# Reading a nanobody interface with HPr

The target is the phosphocarrier protein HPr from Gammaproteobacteria.

Target sequence: MPAREITIINKLGLHARAAAKFVGVASCYSCDIGLGRSADQTVDGKSIMAVMMLAAGQGTTLHLKTEGQDAEKAMDALVALIENRFDEGE

Starting nanobody, numbered sequentially along the chain: EVQLVESGGGLVQPGGSLTLSCAASGSIPSDNYMAWYRQAPGKKRELVAGILTDGYAIYADSVKGRFTISRDNAKNSVYLQMNSLRAEDTAVYYCAVFLFGEPLKEHWGQGTLVTVSS

Predicted complex (target, then binder):
């Protein structure tokens, strides 16, 4: 079961467009995807409302977990998206 | 108070096309996200496509290149152009709107059936 701490590095953080991109990537995978401010309290990473409710700004460290048959592929894709600043350039 | 009405579903042959429409009534904040979800019998409801007010769109991998989501902000409407339809696209399609105000709100339509069969 992959699990990672990942820091939001794009200037605007998990605002509406970034959250939509996260959900879009997450929704391509069948595994369960959890995202949260603590390892013990994650929300459904495929729910745009849940992701938006995290209110994670630049510099916020989140816990990302994936579980299921494609969990490693999902983790790699989501980490890459976050590390590429949600394709926002800054 | 927000109500969503889907239309455009029906029976279509494999390889065919349909356009789904959804009109939202009531007071809708300008900063929102509209989406199409679908649910086949015995399956979880899954995202098909979503679109932000500024036109930024996302798609499930299974529909990329075949489906196009668009919106008309003046009419509070969202559309799904479905091309190259396959049997696995058979589902009830739901329109949803997600409001990013305080509080966060979501509203769902009643669904429209799309059947892809010979």
């Amino acid at each position: 079961m992959p699990a990672r701490e990942i820091t939001i590095i794009n200037k605007l953080g998990l605002h509406a467009r970034a959250a939509a991109k996260f959900v879009g990537v997450a929704s391509c995978y069948s595994c369960d995807i959890g995202l949260g401010r603590s390892a013990d309290q994650t929300v459904d990473g495929k729910s745009i409302m849940a992701v938006m409710m995290l209110a994670a700004g630049q510099g916020t460290t989140l816990h990302l977990k994936t579980e299921g048959q494609d969990a490693e592929k999902a983790m790699d894709a989501l980490v890459a998206l976050i590390e590429n600043r949600f394709d926002e350039g800054e | 108070e927000v109500q969503l009405v889907e239309s455009g579903g029906g029976l279509v042959q494999p390889g065919g096309s349909l356009t789904l429409s959804c009109a939202a009534s009531g007071s809708i904040p300008s900063d929102n996200y509209m989406a199409w979800y679908r649910q086949a019998p015995g399956k979880k409801r899954e995202l098909v496509a979503g679109i932000l007010t500024d036109g930024y769109a996302i798609y499930a991998d299974s529909v990329k290149g075949r489906f196009t989501i668009s919106r008309d902000n003046a009419k509070n409407s969202v559309y799904l152009q479905m091309n190259s339809l396959r049997a696995e696209d058979t589902a009830v399609y739901y329109c949803a709107v997600f409001l990013f105000g305080e509080p966060l709100k979501e509203h769902w339509g009643q669904g429209t059936l799309v059947t892809v069969s010979s």

All structures and binding changes here are computed rather than measured, reflecting how a structure prediction model rates each mutant's interface.

## The binding loops and HPr's helices

What do the nanobody substitutions Leu52→His in CDR2 and Phe100→Leu in CDR3 do to binding?

Prediction: The mutant is far less likely to bind, by the model, so the starting design remains the baseline. Leu52 rests against HPr Ala16 and Arg17, and Phe100 against HPr Ala16, Ile48 and Met52. The mutant has no reliable pose, so its contacts cannot show which substitution matters.

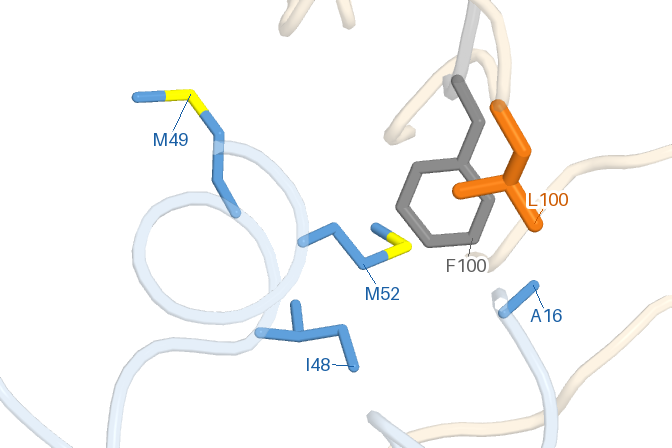
Phe100→Leu near HPr Ala16, Ile48, Met49 and Met52, with the old side chain gray, the new one orange and target residues blue. Only one of the repeated predictions is pictured each time, with dashes for its possible hydrogen bonds; a bond that most other predictions lack is treated as absent in the text.

How does the nanobody fare with larger aromatics, Ile58→Trp in CDR2 and Leu104→Phe in CDR3?

Prediction: It is predicted to bind more weakly. In the baseline, Ile58 covers HPr Ala20 and Gly24, while Leu104 meets HPr Met49 and Met53. Tryptophan may crowd the helix, but the mutant's placement is too uncertain to tell.

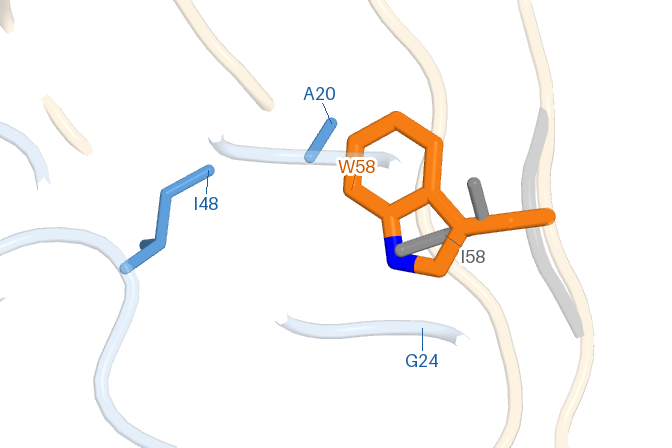
Ile58→Trp laid onto the baseline pose, beside HPr Ala20, Gly24 and Ile48.

What happens with Leu52→Val and, in CDR3, Lys105→Phe?

Prediction: Predicted affinity falls steeply, and the model settles on no clear complex. Lys105 only grazes HPr Met49, whereas Leu52 sits against HPr Ala16 and Arg17. Leucine's particular shape may matter there, though neither substitution is tested alone.

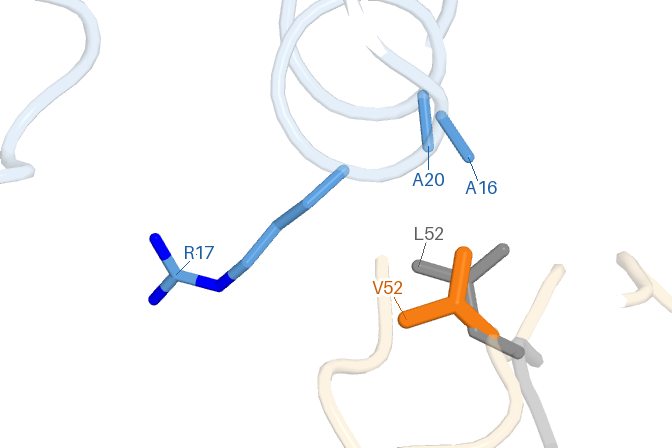
Leu52→Val beside HPr Ala16, Arg17 and Ala20.

What follows from Tyr56→Glu in CDR2 together with Leu104→Met?

Prediction: This mutant is predicted to bind more tightly and becomes the baseline. Where Tyr56 lay against HPr Arg17 and Lys21, the negatively charged Glu56 forms salt bridges with both. Flexible Met104 keeps HPr Met49 and Met53 and also reaches Met52. Elsewhere, Tyr33 gains HPr Ala20, while Asp54 loses its bridge to HPr Arg17 and Ile58 leaves HPr Gly24. Either substitution could supply the gain.

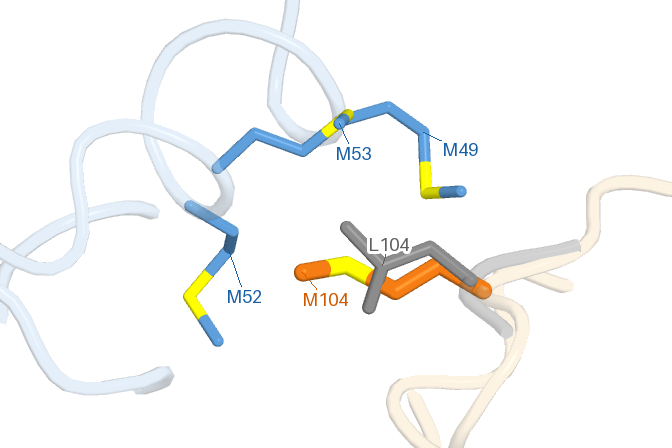
Leu104→Met among HPr Met49, Met52 and Met53.

## Around HPr's methionine patch

Where do Glu56→Ala and Met104→Tyr take this baseline?

Prediction: Binding becomes much less likely, by the model, with no dependable pose. Alanine cannot keep the salt bridges to HPr Arg17 and Lys21. Tyrosine brings a rigid ring and a hydroxyl to the site facing HPr Met49, Met52 and Met53, so both substitutions could carry a cost.

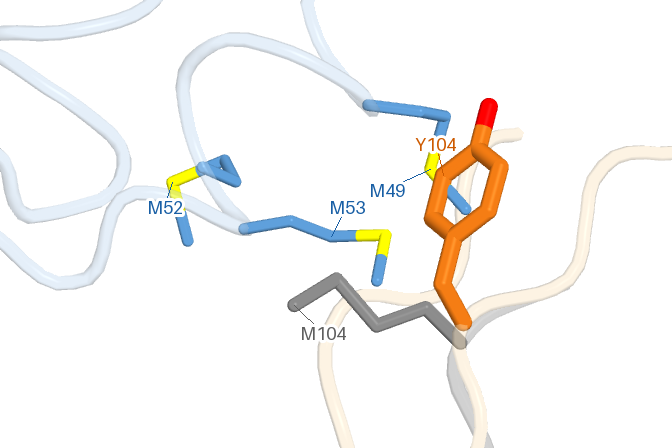
Met104→Tyr overlaid on the baseline pose, with HPr Met49, Met52 and Met53.

Do Leu99→Phe and Glu106→Asp, both in CDR3, make a difference?

Prediction: The mutant is predicted to bind far more weakly. Both original residues only brush HPr Met49, and the mutant cannot be placed reliably. The contacts do not explain so large a loss.

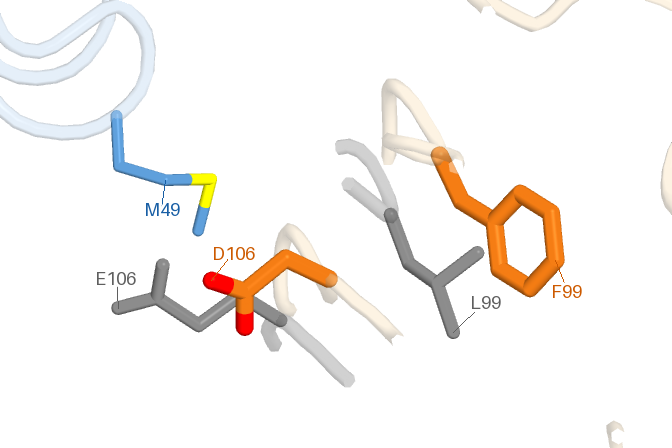
Glu106→Asp and Leu99→Phe near HPr Met49.

What if Tyr33→Met in CDR1 accompanies Met104→Phe?

Prediction: Predicted affinity drops sharply. The baseline sets Tyr33 against HPr Ala20 and Ile48, and Met104 among the target's methionines. Losing the ring at 33 may remove useful packing, but without a trustworthy pose the two effects remain unresolved.

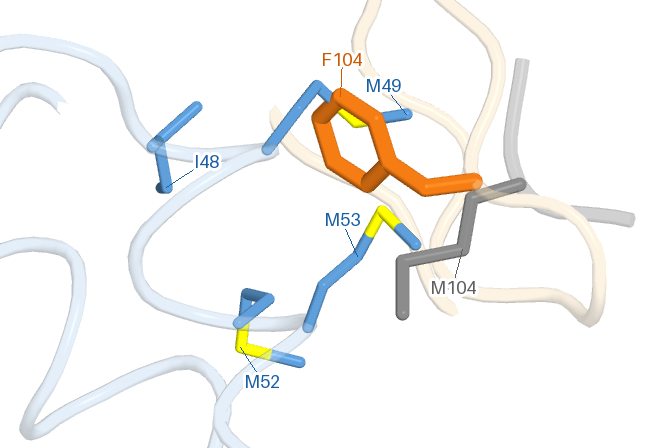
Met104→Phe on the baseline pose, beside HPr Ile48, Met49, Met52 and Met53.

How does CDR3 respond to Phe100→Ile with Lys105→Trp?

Prediction: Much weaker binding is expected, and no clear pose emerges. Phe100 spans HPr Ala16, Ile48, Met49 and Met52, a surface that isoleucine, branched close to the backbone, may fit poorly. Tryptophan also adds bulk where Lys105 hardly reaches HPr Met49.

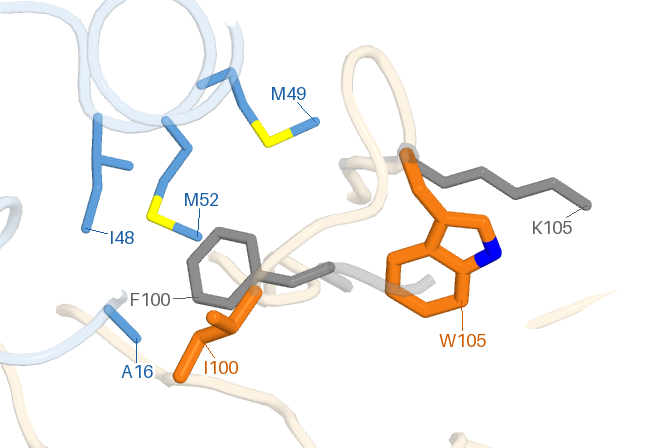
Phe100→Ile and Lys105→Trp on the baseline pose, with HPr Ala16, Ile48, Met49 and Met52.

What comes of Ala57→Ser in CDR2 and Met104→Ile?

Prediction: The model rates this mutant far less likely to bind and leaves its position uncertain. Ala57 has no lasting contact with the target. Isoleucine may be too short and stiff to follow Met104 into the methionine patch, although serine could also disturb CDR2.

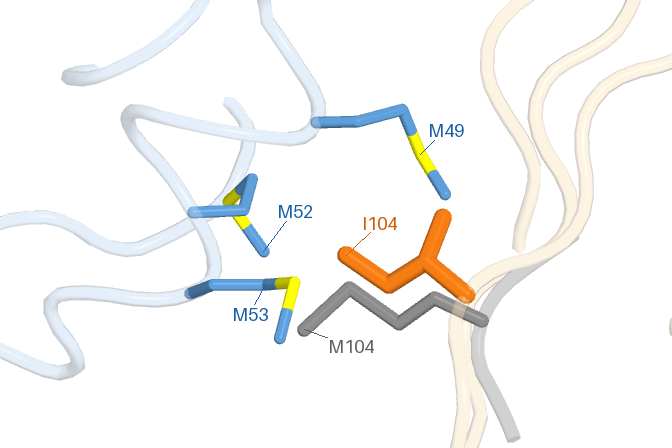
Met104→Ile laid onto the baseline pose, facing HPr Met49, Met52 and Met53.

What is the effect of Tyr33→Phe combined with Glu56→Tyr?

Prediction: Predicted affinity rises, and both substitutions enter the baseline. Phe33 keeps HPr Ile48 but releases Ala20. Tyr56 trades glutamate's salt bridges for packing along HPr Arg17, Ala20 and Lys21, while Asp54 regains its bridge to that arginine. Leu52 adds HPr Ala20 and Ile58 adds HPr Val23, though framework Leu47 loses HPr Ser27. The ring plausibly suits the long carbon stems of arginine and lysine, but the gain belongs to the pair.

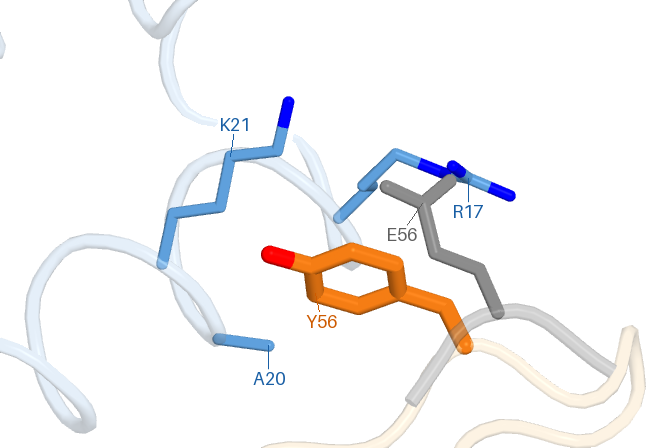
Glu56→Tyr beside HPr Arg17, Ala20 and Lys21.

How do Phe98→Thr and Met104→Leu, both in CDR3, compare with that baseline?

Prediction: Tighter binding is predicted, making this mutant the baseline. Thr98 preserves phenylalanine's contacts with HPr Ile48 and Met49. Met104 by this stage touches HPr Met49 and Met52, and Leu104 extends that to Met53. Glu106 also settles against HPr Met49. A smaller residue at 98 may help the loop seat, though its effect is not isolated.

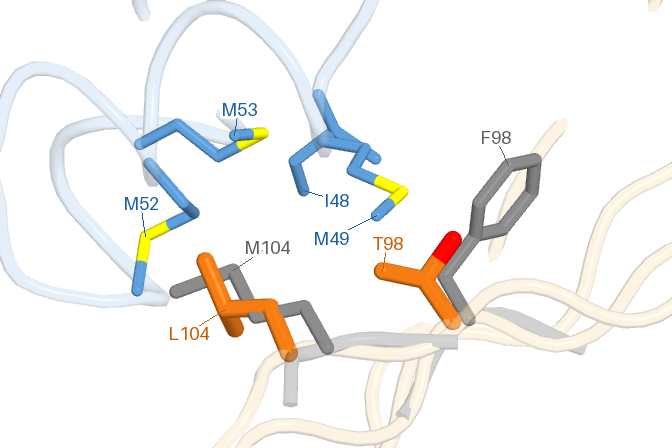
Met104→Leu and Phe98→Thr with HPr Ile48, Met49, Met52 and Met53.

## The rim beside HPr Met49

What do two methionines do, Tyr59→Met in CDR2 and Glu106→Met?

Prediction: Predicted affinity falls a long way. Met106 still meets HPr Met49, but Met59 lacks tyrosine's faint touch on HPr Gly24. Unchanged Thr98 loses HPr Ile48 and Met49, suggesting that the cost spreads beyond the substituted positions.

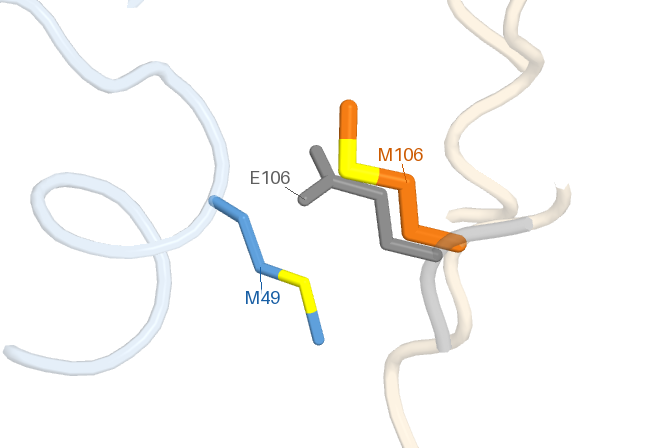
Glu106→Met next to HPr Met49.

And what of Thr98→Val with Glu106→Tyr?

Prediction: The mutant is expected to bind far more weakly and has no reliable pose. Valine resembles threonine in shape but removes the hydroxyl from a residue touching HPr Ile48 and Met49. Tyrosine replaces the acidic side chain beside HPr Met49 with a large ring. Either could unsettle CDR3.

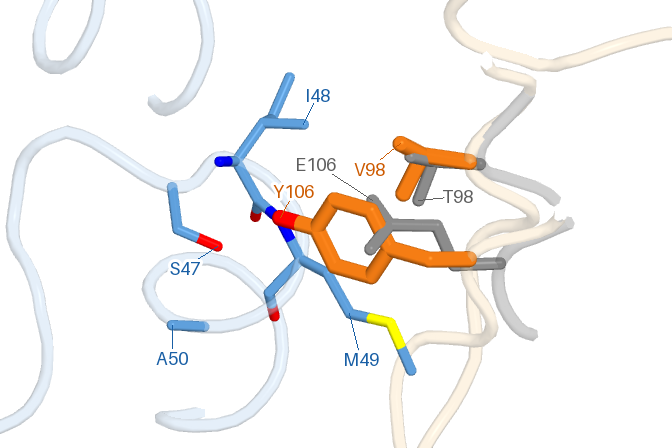
Thr98→Val and Glu106→Tyr on the baseline pose, with HPr Ser47, Ile48, Met49 and Ala50.

## HPr's Arg17 helix and the neighbouring surface

How does Tyr56→Ala play out alongside Phe100→Tyr?

Prediction: By the model, binding is much less likely, and the complex is poorly defined. Alanine removes the ring covering HPr Arg17, Ala20 and Lys21. Tyrosine adds a hydroxyl where Phe100 meets HPr Ala16 and Met52, a nonpolar site that may offer it no hydrogen bond.

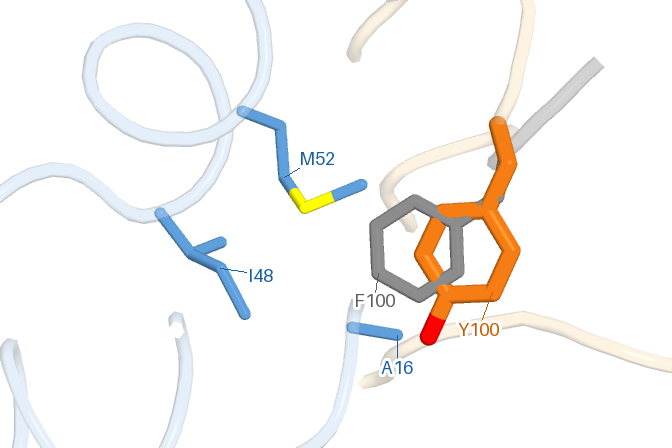
Phe100→Tyr overlaid on the baseline pose, near HPr Ala16, Ile48 and Met52.

What happens when CDR2 takes Leu52→Tyr and Asp54→Gln?

Prediction: There is a large fall in predicted affinity, with no convincing pose. Tyrosine may not fit leucine's place against HPr Ala16, Arg17 and Ala20. Neutral glutamine also cannot reproduce the salt bridge from Asp54 to HPr Arg17.

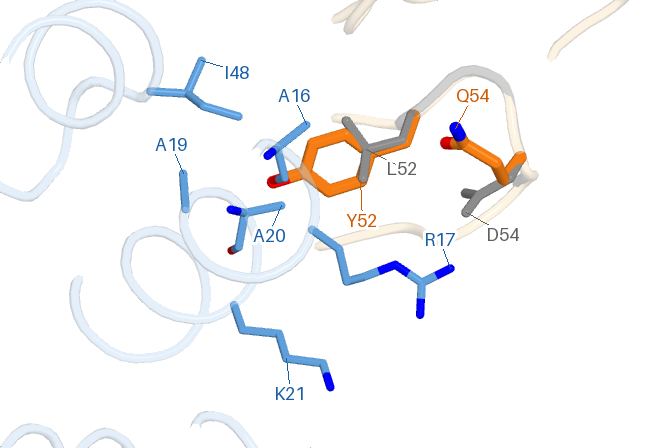
Leu52→Tyr and Asp54→Gln on the baseline pose, with HPr residues including Ala16, Arg17 and Ala20.

What if CDR3 exchanges two side chains, through Phe100→Leu and Leu104→Phe?

Prediction: Predicted affinity is essentially unchanged, and the baseline stays. Leu100 keeps HPr Met52 and trades Ala16 for Ile48, while Phe104 retains leucine's contacts with HPr Met49, Met52 and Met53. Both substitutions appear in earlier mutants with weaker predicted binding. Their partners there may be responsible, or the exchange and the altered baseline may compensate here.

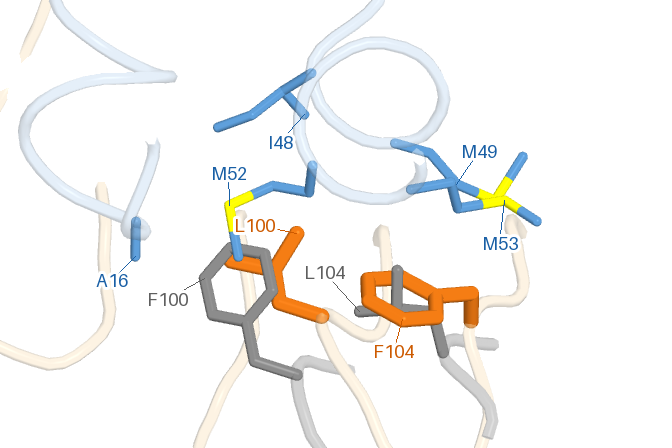
Leu104→Phe and Phe100→Leu with HPr Ala16, Ile48, Met49, Met52 and Met53.

How does the nanobody take Tyr56→Trp with Ile58→Gln?

Prediction: It is predicted to bind much more weakly, and its placement is doubtful. Ile58 lies on HPr Ala20, Val23 and Gly24, a nonpolar stretch that probably suits glutamine poorly. Tryptophan may also be too broad for tyrosine's site along HPr Arg17, Ala20 and Lys21.

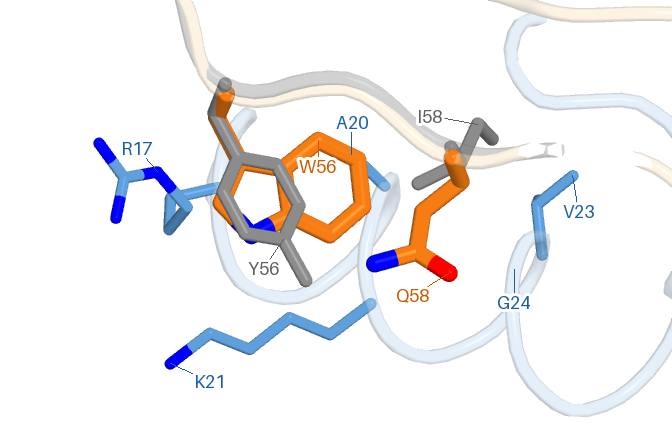
Tyr56→Trp and Ile58→Gln on the baseline pose, with HPr Arg17, Ala20, Lys21, Val23 and Gly24.

What results from two polar replacements, Phe33→Glu and Tyr56→Gln?

Prediction: The model finds binding far less likely and gives no firm pose. Glutamate puts a charge where Phe33 meets hydrophobic HPr Ile48. At 56, glutamine offers HPr Arg17 and Lys21 neither a ring nor a negative charge, which may add to the loss.

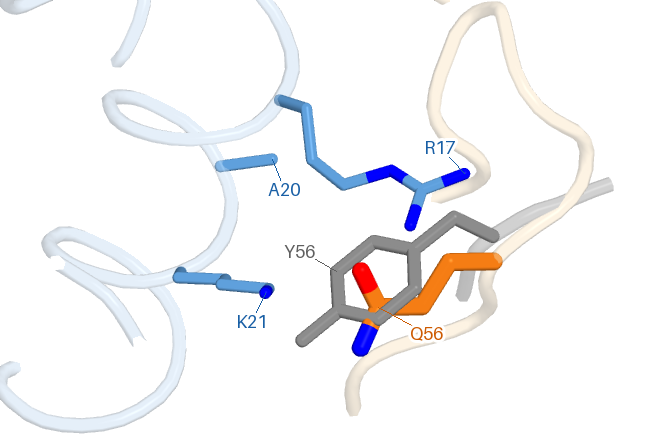
Tyr56→Gln laid onto the baseline pose, beside HPr Arg17, Ala20 and Lys21.

## The whole interface

The best design is the baseline established by Phe98→Thr and Met104→Leu. Because positions 56 and 104 return to their starting residues, it differs from the start only by Tyr33→Phe and Phe98→Thr, yet it is predicted to bind far more tightly, with a confidently modelled interface.

Final nanobody: EVQLVESGGGLVQPGGSLTLSCAASGSIPSDNFMAWYRQAPGKKRELVAGILTDGYAIYADSVKGRFTISRDNAKNSVYLQMNSLRAEDTAVYYCAVTLFGEPLKEHWGQGTLVTVSS

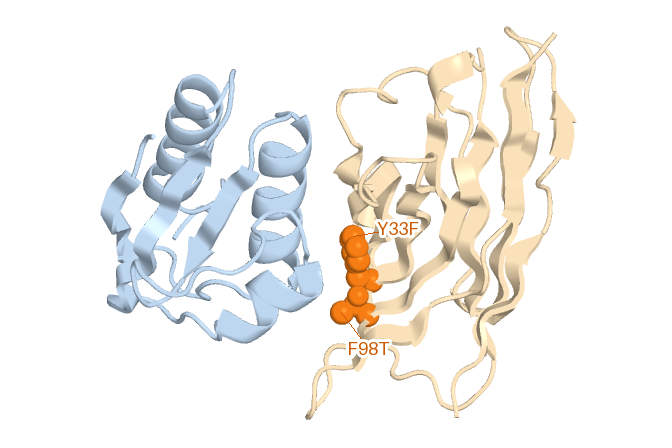
The final complex, with HPr pale blue, the nanobody pale orange and the side chains from Tyr33→Phe and Phe98→Thr as orange spheres.

Along HPr's helix from Ala16 to Gly24, the predictions favor close packing by CDR2: leucine at 52, tyrosine at 56 and isoleucine at 58, with acidic Asp54 pairing with HPr Arg17. Glutamate is a plausible alternative at 56. Framework Asp61 extends the interface to HPr Cys28.

Around HPr Ile48, Met49, Met52 and Met53, they favor phenylalanine at nanobody position 33, compact threonine at 98 and hydrophobic side chains at 100 and 104, with Glu106 at the rim. Phenylalanine and leucine can exchange places at 100 and 104, and methionine also fits at 104.

Since every mutant carries two substitutions, the cautions are tentative. The predictions disfavor replacing Leu52 or Ile58, removing the ring at 33 or the charge at 54, putting alanine, glutamine or tryptophan at 56, and putting isoleucine or tyrosine at 100 or 104. They also favor leaving the CDR3 rim at 99, 105 and 106 alone, however light its contacts look.